User: My target is a DUF458 domain-containing protein from the Parcubacteria group, possibly just one domain of it: MTLFSTPNRGGMTLSEVVADIACFVQSQPERFYKIIIGSDSEAASPAAIVTAVTVWRVGNGAVHFWTTAQERSFAVMRDRIWAEAIRSITLAQEVRGRLEVALGDDFFWDGNEVHVDIGTNGPTRELVDSVSGMIRGYNFVPVIKPYSFGASVVADRHT

My starting design is an 82-residue minibinder: MPYKKVGKKDKEFVKRQLKRLRKNGEEEDFEETKEAFVDYIAYIVEVVGLKFTRKELRELAEEIMDIEDDEEVDEWVDRILS

In silico complex, binder last:
């Protein structure tokens, strides 16, 4: 079972994360909200991958949840990037499905974003179309460098 | 005042994130991507508990894009958040 942390609390189940998100949204349901999921990893072997969920009440704060997993060693950066993207999409699908149940069909998110640390310049440029295309295929909005912050901010601040 | 006081740990976090954003954004057309750049800055400052108007955030974004290197980012943050 994957366990999550938030500031000042660890050992959370995904159900508890979703309940906290629902409470946050329902406290001011008239605001604009984005869900942002992303993964960030170290180049070291074995790699620690941080996957984060942020619900941003735009202009009015955010809540953050993250999980850290040790992954296998990746021989090439491409495989690491794909593993990160798949972790993020998998979590994003599960979170979206549970939140649809908790908040009902009438709730509208102002963004369902998957952030990936790839860019049109640099060593990951060849992956941009394929990874972004996969994210769009699951009905998420891909956000790439330089504007991808979905895991790097949480990893930097809380780990 | 438009300048806010934050703890040392939060100030260092802001410095690290702005350096990342500025360096990764050097090749972007600022006028075409300005609002995405401003959103990143908005998110960074909101995470540390600060509030700025959208107008202030655009002014900050323009200042940051004029900065040449990491040491200037440190100095800029020290002025704004001291």
């Amino acid at each position: 079972m994957t366990l999550f942390s938030t500031p000042n609390r660890g050992g959370m189940t995904l159900s508890e994360v979703v309940a906290d998100i629902a409470c946050f949204v329902q406290s001011q349901p008239e605001r604009f909200y984005k869900i942002i999921i992303g993964s960030d990893s170290e180049a070291a072997s074995p790699a620690a991958i941080v996957t984060a969920v942020t619900v941003w009440r735009v202009g009015n704060g955010a809540v953050h949840f993250w999980t850290t997993a040790q992954e296998r060693s990746f021989a090439v950066m491409r495989d690491r990037i794909w593993a990160e993207a798949i972790r993020s999409i998998t979590l994003a699908q599960e979170v979206r499905g549970r939140l649809e149940v908790a908040l009902g069909d009438d709730f509208f998110w102002d963004g369902n974003e998957v952030h990936v640390d790839i860019g049109t310049n640099g060593p990951t440029r060849e992956l941009v179309d394929s990874v972004s295309g996969m994210i769009r295929g699951y009905n998420f909005v891909p956000v790439i460098k330089p504007y991808s912050f979905g895991a790097s901010v949480v990893a930097d601040r809380h780990t | 005042m438009p300048y806010k006081k934050v703890g040392k740990k939060d100030k260092e976090f802001v410095k690290r994130q702005l350096k990342r954003l500025r360096k990764n954004g050097e090749e972007e057309d600022f006028e075409e991507t300005k609002e995405a750049f401003v959103d990143y800055i908005a998110y960074i400052v909101e995470v540390v508990g600060l509030k700025f108007t959208r107008k202030e955030l655009r002014e900050l974004a323009e200042e940051i894009m004029d900065i040449e290197d990491d040491e200037e980012v440190d100095e800029w943050v020290d002025r704004i958040l001291s």

Where does it sit?

Reply: Binder helix 1 lies against the target helix bearing Val153, Asp156 and Arg157. Binder helix 2 runs from the target loop around Tyr147, across Phe149, to strands carrying Thr54, Trp56 and His64. All structures and changes in binding here are computed, not measured. Each variant is compared with the template, meaning the best design so far.

User: What would you expect Arg20Lys with Gly25Leu to do to binding?

Reply: Probably strengthen it. Binder Arg20 gives up a salt bridge to target Asp117, and the lysine only grazes target Ser152. Leu25, however, rests on target Pro146, which glycine hardly reached, and binder Glu28 gains hydrogen bonds to the backbone of target Thr120 and Asn121. A better hold on this loop may outweigh the lost bridge. Both edits enter the template.

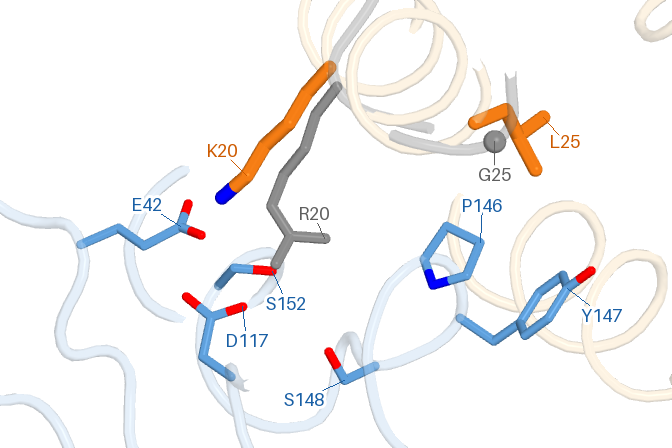
Arg20Lys and Gly25Leu near target Asp117, Pro146 and Ser152, with old side chains gray, new ones orange and target residues blue. Only one of the repeated predictions is pictured each time, with dashes for its possible hydrogen bonds; some don't hold up in repeat predictions, and the text doesn't count them.

User: Before I order Glu28Gln, Asp39Met and Tyr43Arg together, do they hurt binding?

Reply: Yes, predicted binding suffers badly, and no reliable pose emerges. In the template, binder Glu28 holds the target loop, Asp39 pairs with target Lys34, and Tyr43 lies among target Trp56, Phe149 and Val153. Arginine may be poorly suited to that greasy patch, but the blame cannot be divided.

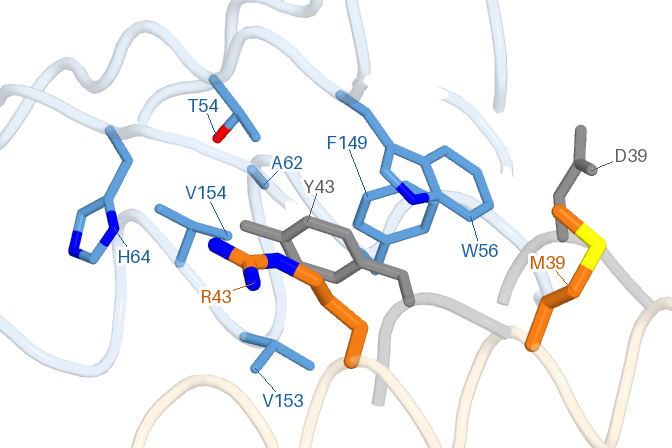
Tyr43Arg and Asp39Met with target Trp56, His64 and Phe149.

User: What is the effect of Ala42Ile with Tyr43Ser?

Reply: Positive, by prediction. Ile42 touches target Trp56, as alanine did. Ser43 loses tyrosine's hydrogen bonds to target Thr54 and His64 but still meets Trp56, Phe149 and Val153. Binder Gln17, Lys20 and Tyr40 all gain hydrogen bonds to target Ser152, so less bulk at 43 may let the helices settle. Both edits are kept.

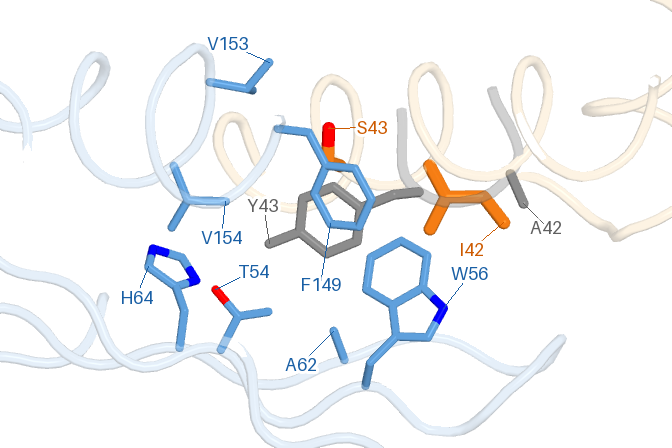
Tyr43Ser and Ala42Ile with target Thr54, Trp56 and His64.

User: Weaker or stronger with Phe13Ile and Ser43Tyr?

Reply: Weaker, in the model. Ile13 touches target Asp156 and Arg157 but misses Val153, which phenylalanine covered, while Tyr43 reaches target Ile36. The binder shifts, and its Lys20 and Tyr40 lose their bonds to target Ser152, consistent with crowding at 43. The template stands.

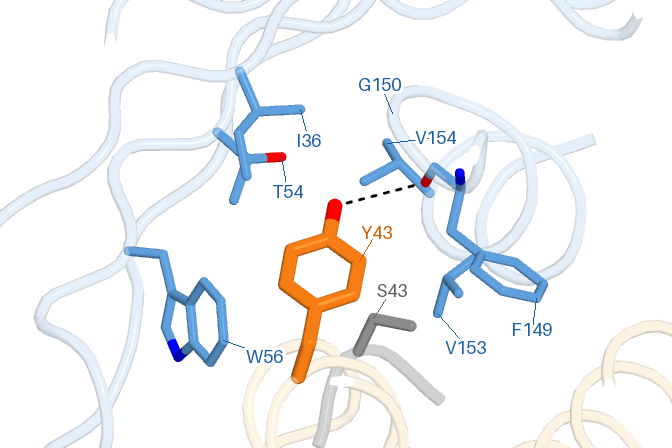
Ser43Tyr with target Ile36, Trp56 and Phe149.

User: Evaluate Glu28His, Tyr40Ser and Glu46Asn: better binder, worse or equivalent?

Reply: A far worse predicted binder, with no dependable placement. The template's Glu28 bonds to target Thr120, its Glu46 touches target Ala62, and its Tyr40 covers target Phe149 and Val153 while bonding to Ser152. Losing that ring is one plausible cause.

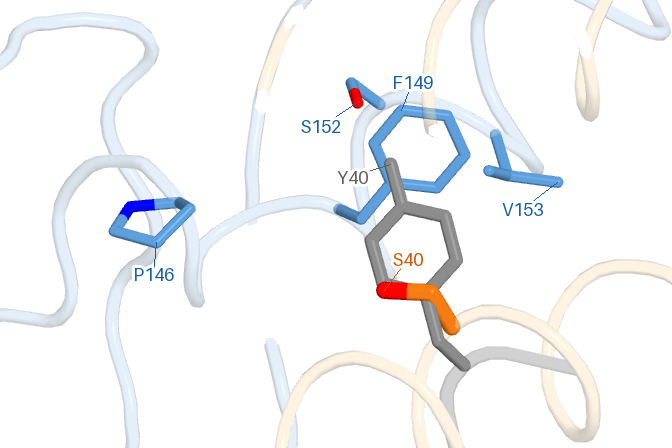
Tyr40Ser with target Phe149, Ser152 and Val153.

User: Should Glu28His with Val47Phe count as a gain-of-binding variant?

Reply: No, it is predicted to lose heavily, and its pose is uncertain. Binder Val47 fits against target His64, Val154 and Arg157, where phenylalanine may be too large. Histidine at 28 could also forfeit the bond to target Thr120.

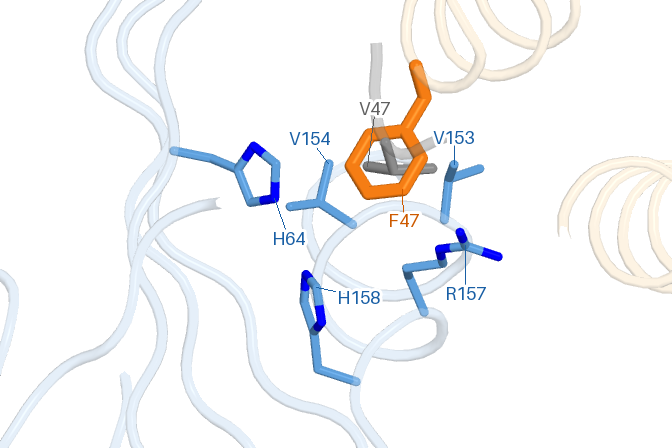
Val47Phe with target His64, Val154 and Arg157.

User: What would you expect from Asp10Tyr, Phe30Lys and Tyr40Ile?

Reply: Probably much weaker binding, with no trustworthy pose. These edits remove the charge that pairs with target Arg157, the ring on target Pro146 and Tyr147, and the ring on target Phe149 and Val153. Any of those losses could matter.

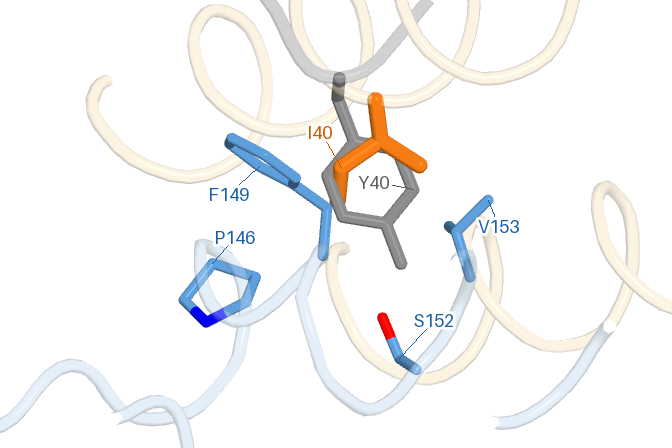
Tyr40Ile, laid onto the template's pose, with target Phe149, Ser152 and Val153.

User: If I order Glu27Leu, Glu31Leu and Val48Asp, does binding suffer?

Reply: Yes, severely, according to the prediction. Binder Glu27 and Glu31 make backbone hydrogen bonds to target Asn121 and Tyr147, and Val48 just brushes target Arg157. None of the replacements keeps a steady contact, and the binder shifts. Since leucine has the same backbone groups, the damage may come indirectly, through the binder's own shape.

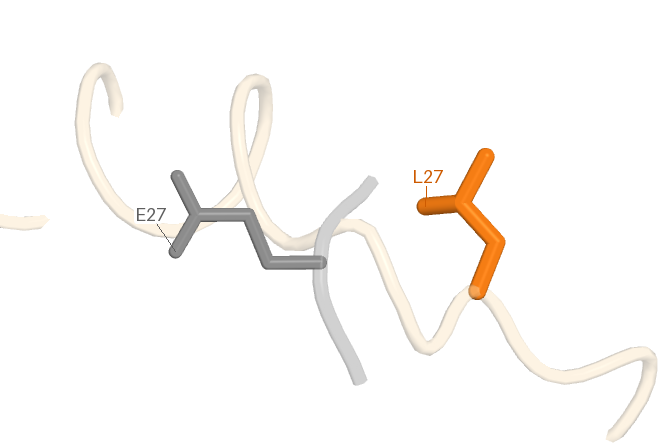
Glu27Leu, with the old binder laid onto the new pose and no target residue close enough to draw.

User: Briefly, what is the effect of Phe30Leu with Ile44Val?

Reply: Strongly negative, as computed. Leu30 keeps target Pro146 but loses Tyr147, while Val44 still touches target Val153. Binder Gln17 and Tyr40 also lose their bonds to target Ser152. Trimming these hydrophobic side chains may loosen the surrounding fit.

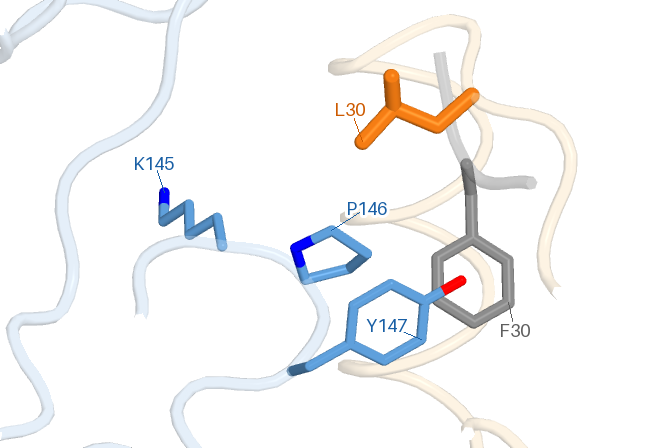
Phe30Leu with target Lys145, Pro146 and Tyr147.

User: Is the binder weaker or stronger with Phe13Met and Ile44Trp?

Reply: It is expected to be weaker. Met13 retains target Arg157 but loses Val153. Trp44 adds target Phe149 to its Val153 contact, yet the pose moves and binder Tyr40 loses its bond to target Ser152. The larger ring may gain surface at its neighbours' expense.

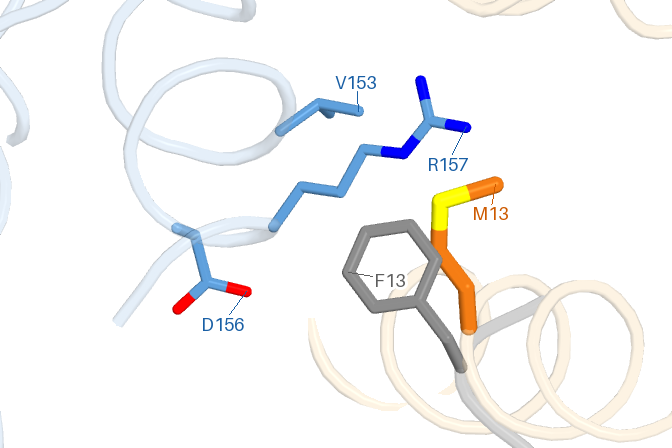
Phe13Met with target Val153, Asp156 and Arg157.

User: Better, worse or equivalent: Ile42Leu, Ser43Met and Glu46Trp?

Reply: Better, by prediction. Where binder Glu46 touched only target Ala62, tryptophan spreads over Thr54, Ala62, Val63 and His64. Leu42 has no steady contact, and Met43 keeps target Trp56 and Phe149 but drops Val153. The broad ring on the strands is the likeliest contributor, though it is not isolated. All three edits join the template.

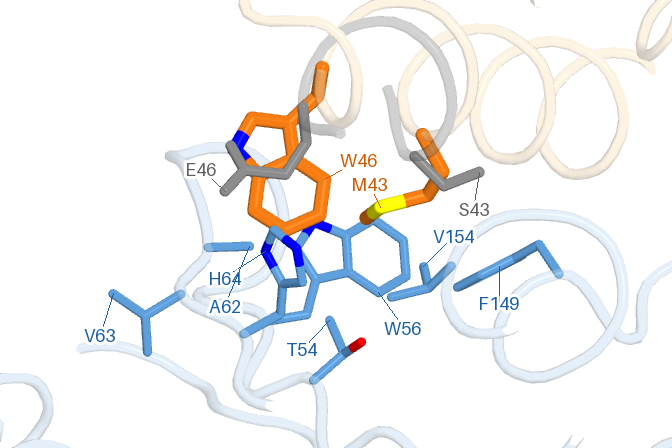
Glu46Trp and Ser43Met with target Thr54, Trp56, Ala62 and His64.

User: Is Leu42Ala with Met43Ser a gain-of-binding variant?

Reply: Yes, it gains predicted binding. Ala42 recovers the contact with target Trp56, and Ser43 touches target Trp56 and Phe149 just as methionine did. Binder Trp46 adds a hydrogen bond to the backbone of target Ala62, and binder Asp29 adds one to target Asn121. Small neighbours may help the tryptophan seat itself. This becomes the template.

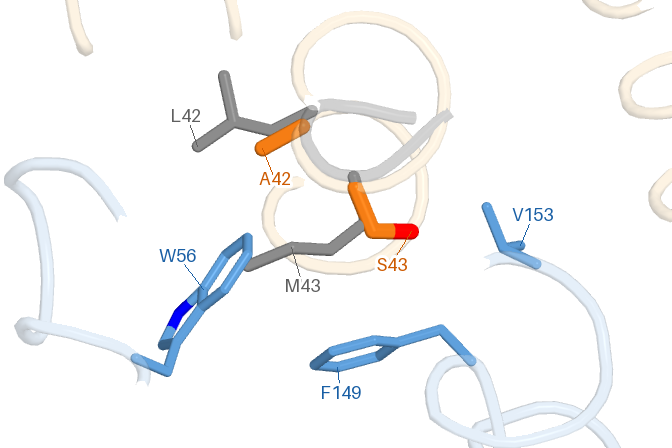
Met43Ser and Leu42Ala with target Trp56, Phe149 and Val153.

User: What should Asp29Ser with Tyr40Phe do to binding, if anything?

Reply: Probably weaken it. Phe40 preserves the ring's packing but lacks the hydroxyl that bonds to target Ser152, and Ser29 loses the bond to target Asn121. This suggests that at least one of those hydrogen bonds matters.

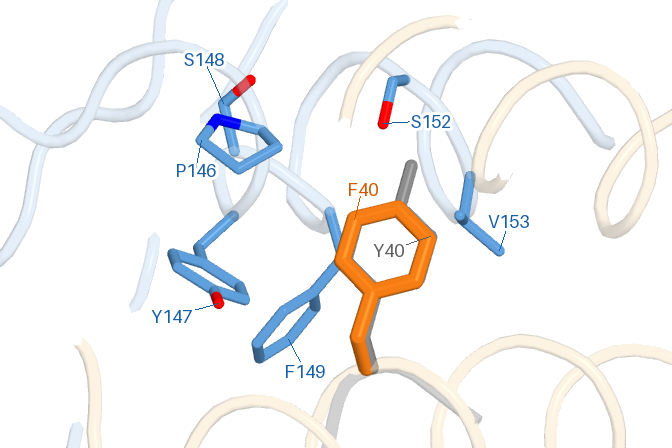
Tyr40Phe with target Tyr147, Phe149 and Ser152.

User: Before Asp10Gln, Tyr40Glu and Trp46Asn go on the order sheet, do they hurt?

Reply: Yes, modelled binding falls sharply, and the binder cannot be placed with confidence. The edits remove the charge facing target Arg157, the ring covering target Phe149 and its neighbours, and the ring on the target strands.

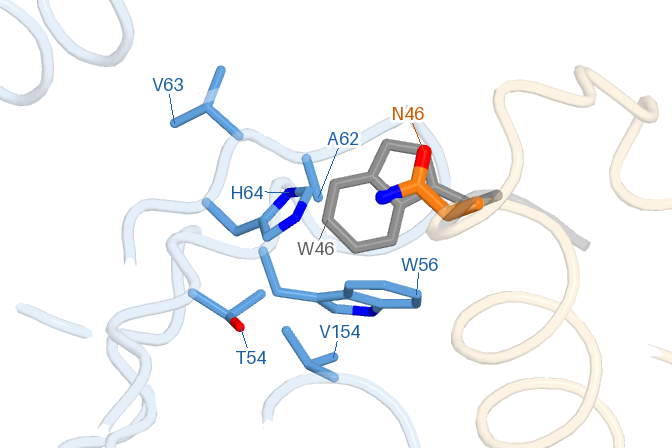
Trp46Asn, laid onto the template's pose, with target Thr54, Ala62 and His64.

User: And the effect of just Tyr40Glu with Trp46Asn?

Reply: Negative, in the prediction. Glu40 holds only target Tyr147 and Phe149, losing Pro146, Ser152 and Val153. Asn46 keeps its bond to target Ala62 but covers little else. The drop is milder than with Asp10Gln included, suggesting that binder Asp10's salt bridge matters, at least in this background.

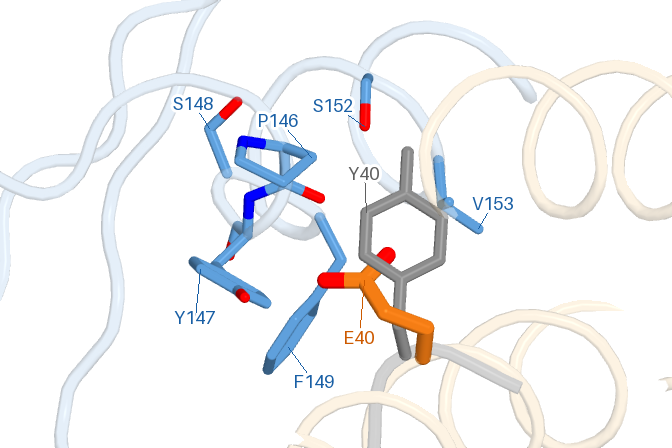
Tyr40Glu with target Pro146, Tyr147, Phe149 and Ser152.

User: Weaker or stronger: Phe13Met with Glu27Leu?

Reply: Much weaker, as modelled, with no convincing pose. The template's Phe13 lies on target Val153 and Arg157, and its Glu27 backbone bonds to target Asn121. Each edit also appears in an earlier losing variant, but the contacts cannot say which costs more.

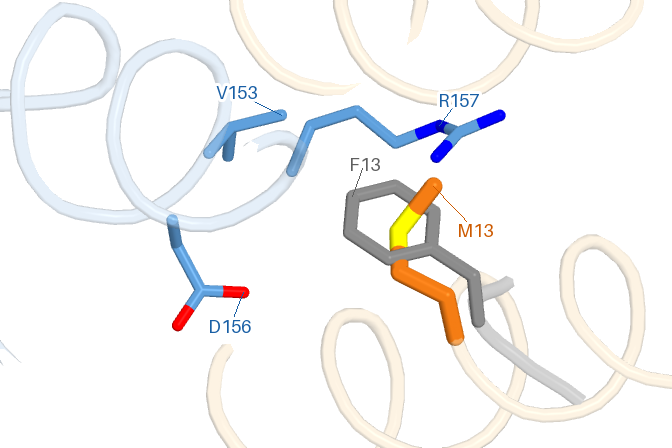
Phe13Met, laid onto the template's pose, with target Val153, Asp156 and Arg157.

User: How do you rate Ser43Tyr with Val47Lys: better, worse or equivalent?

Reply: Far worse in predicted binding, and the pose is unresolved. Tyrosine may crowd the spot where binder Ser43 meets target Trp56 and Phe149. Lysine puts a positive charge where valine rested against target Arg157, which could repel it.

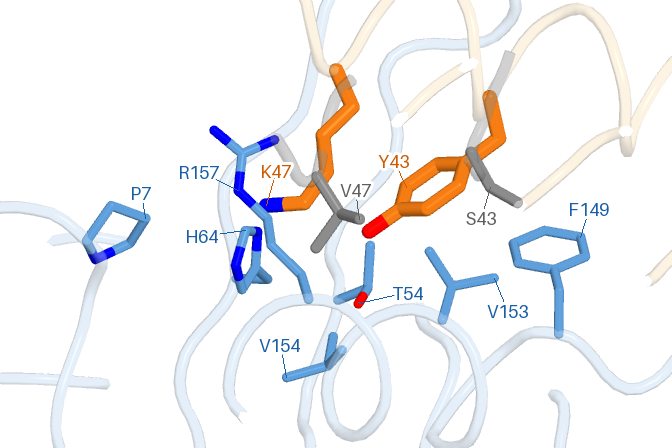
Ser43Tyr and Val47Lys with target His64, Phe149 and Arg157.

User: Does Gln17Met with Phe30Tyr count as a gain of binding?

Reply: No, predicted binding is about the same. Met17 stays on target Val153 but loses glutamine's bonds to Ser152 and Asp156, while Tyr30 keeps target Pro146 and Tyr147. A new salt bridge from binder Lys20 to target Asp117 may compensate. The template is unchanged.

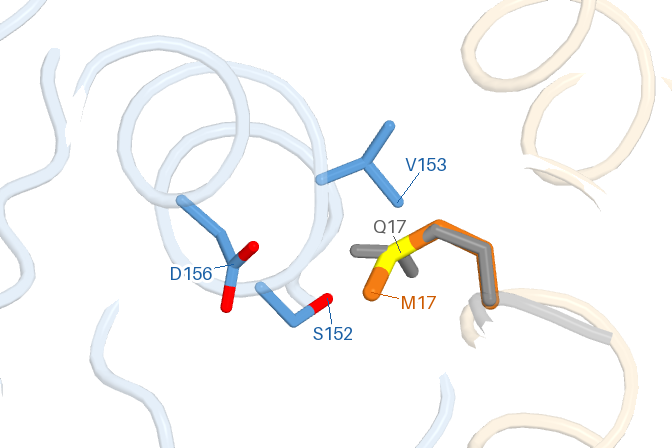
Gln17Met with target Ser152, Val153 and Asp156.

User: Which design is best overall?

Reply: The one carrying Arg20Lys, Gly25Leu, Tyr43Ser and Glu46Trp, with position 42 back at alanine. Its predicted binding is far better than the start's, and its interface is modelled with confidence.

Its sequence is: MPYKKVGKKDKEFVKRQLKKLRKNLEEEDFEETKEAFVDYIASIVWVVGLKFTRKELRELAEEIMDIEDDEEVDEWVDRILS

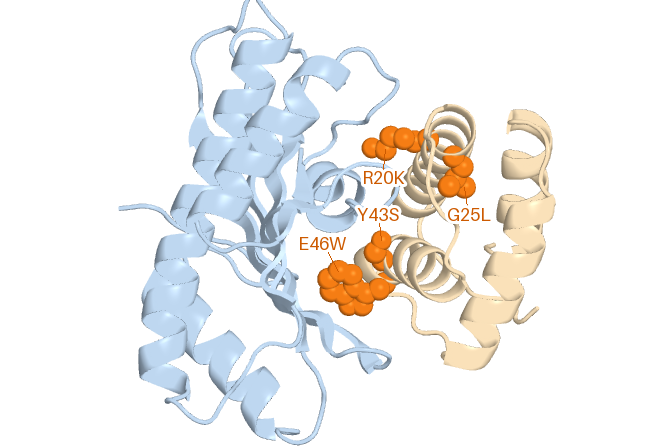
The whole final complex, with the target pale blue, the binder pale orange and side chains that differ from the start as orange spheres.

User: So what does this target want from a binder?

Reply: The predictions favor aromatic rings along the interface: binder Phe13 on target Val153 and Arg157, phenylalanine or tyrosine at binder position 30 on target Pro146 and Tyr147, binder Tyr40 over target Phe149 with its hydroxyl bonded to Ser152, and binder Trp46 across the target strands. Around these they favor Leu25, small Ala42 and Ser43, and the moderate hydrophobic bulk of Ile44 and Val47 in the binder. Polar support comes from binder Asp10 pairing with target Arg157, and from binder residues 27 to 29 bonding to target Thr120 and Asn121.

Because the edits come in groups, preferences at single positions are largely inferred. With that caution, the predictions argue against removing those rings, putting tyrosine or arginine at 43, adding bulk or positive charge at 47, or disturbing the binder's connection between its first two helices.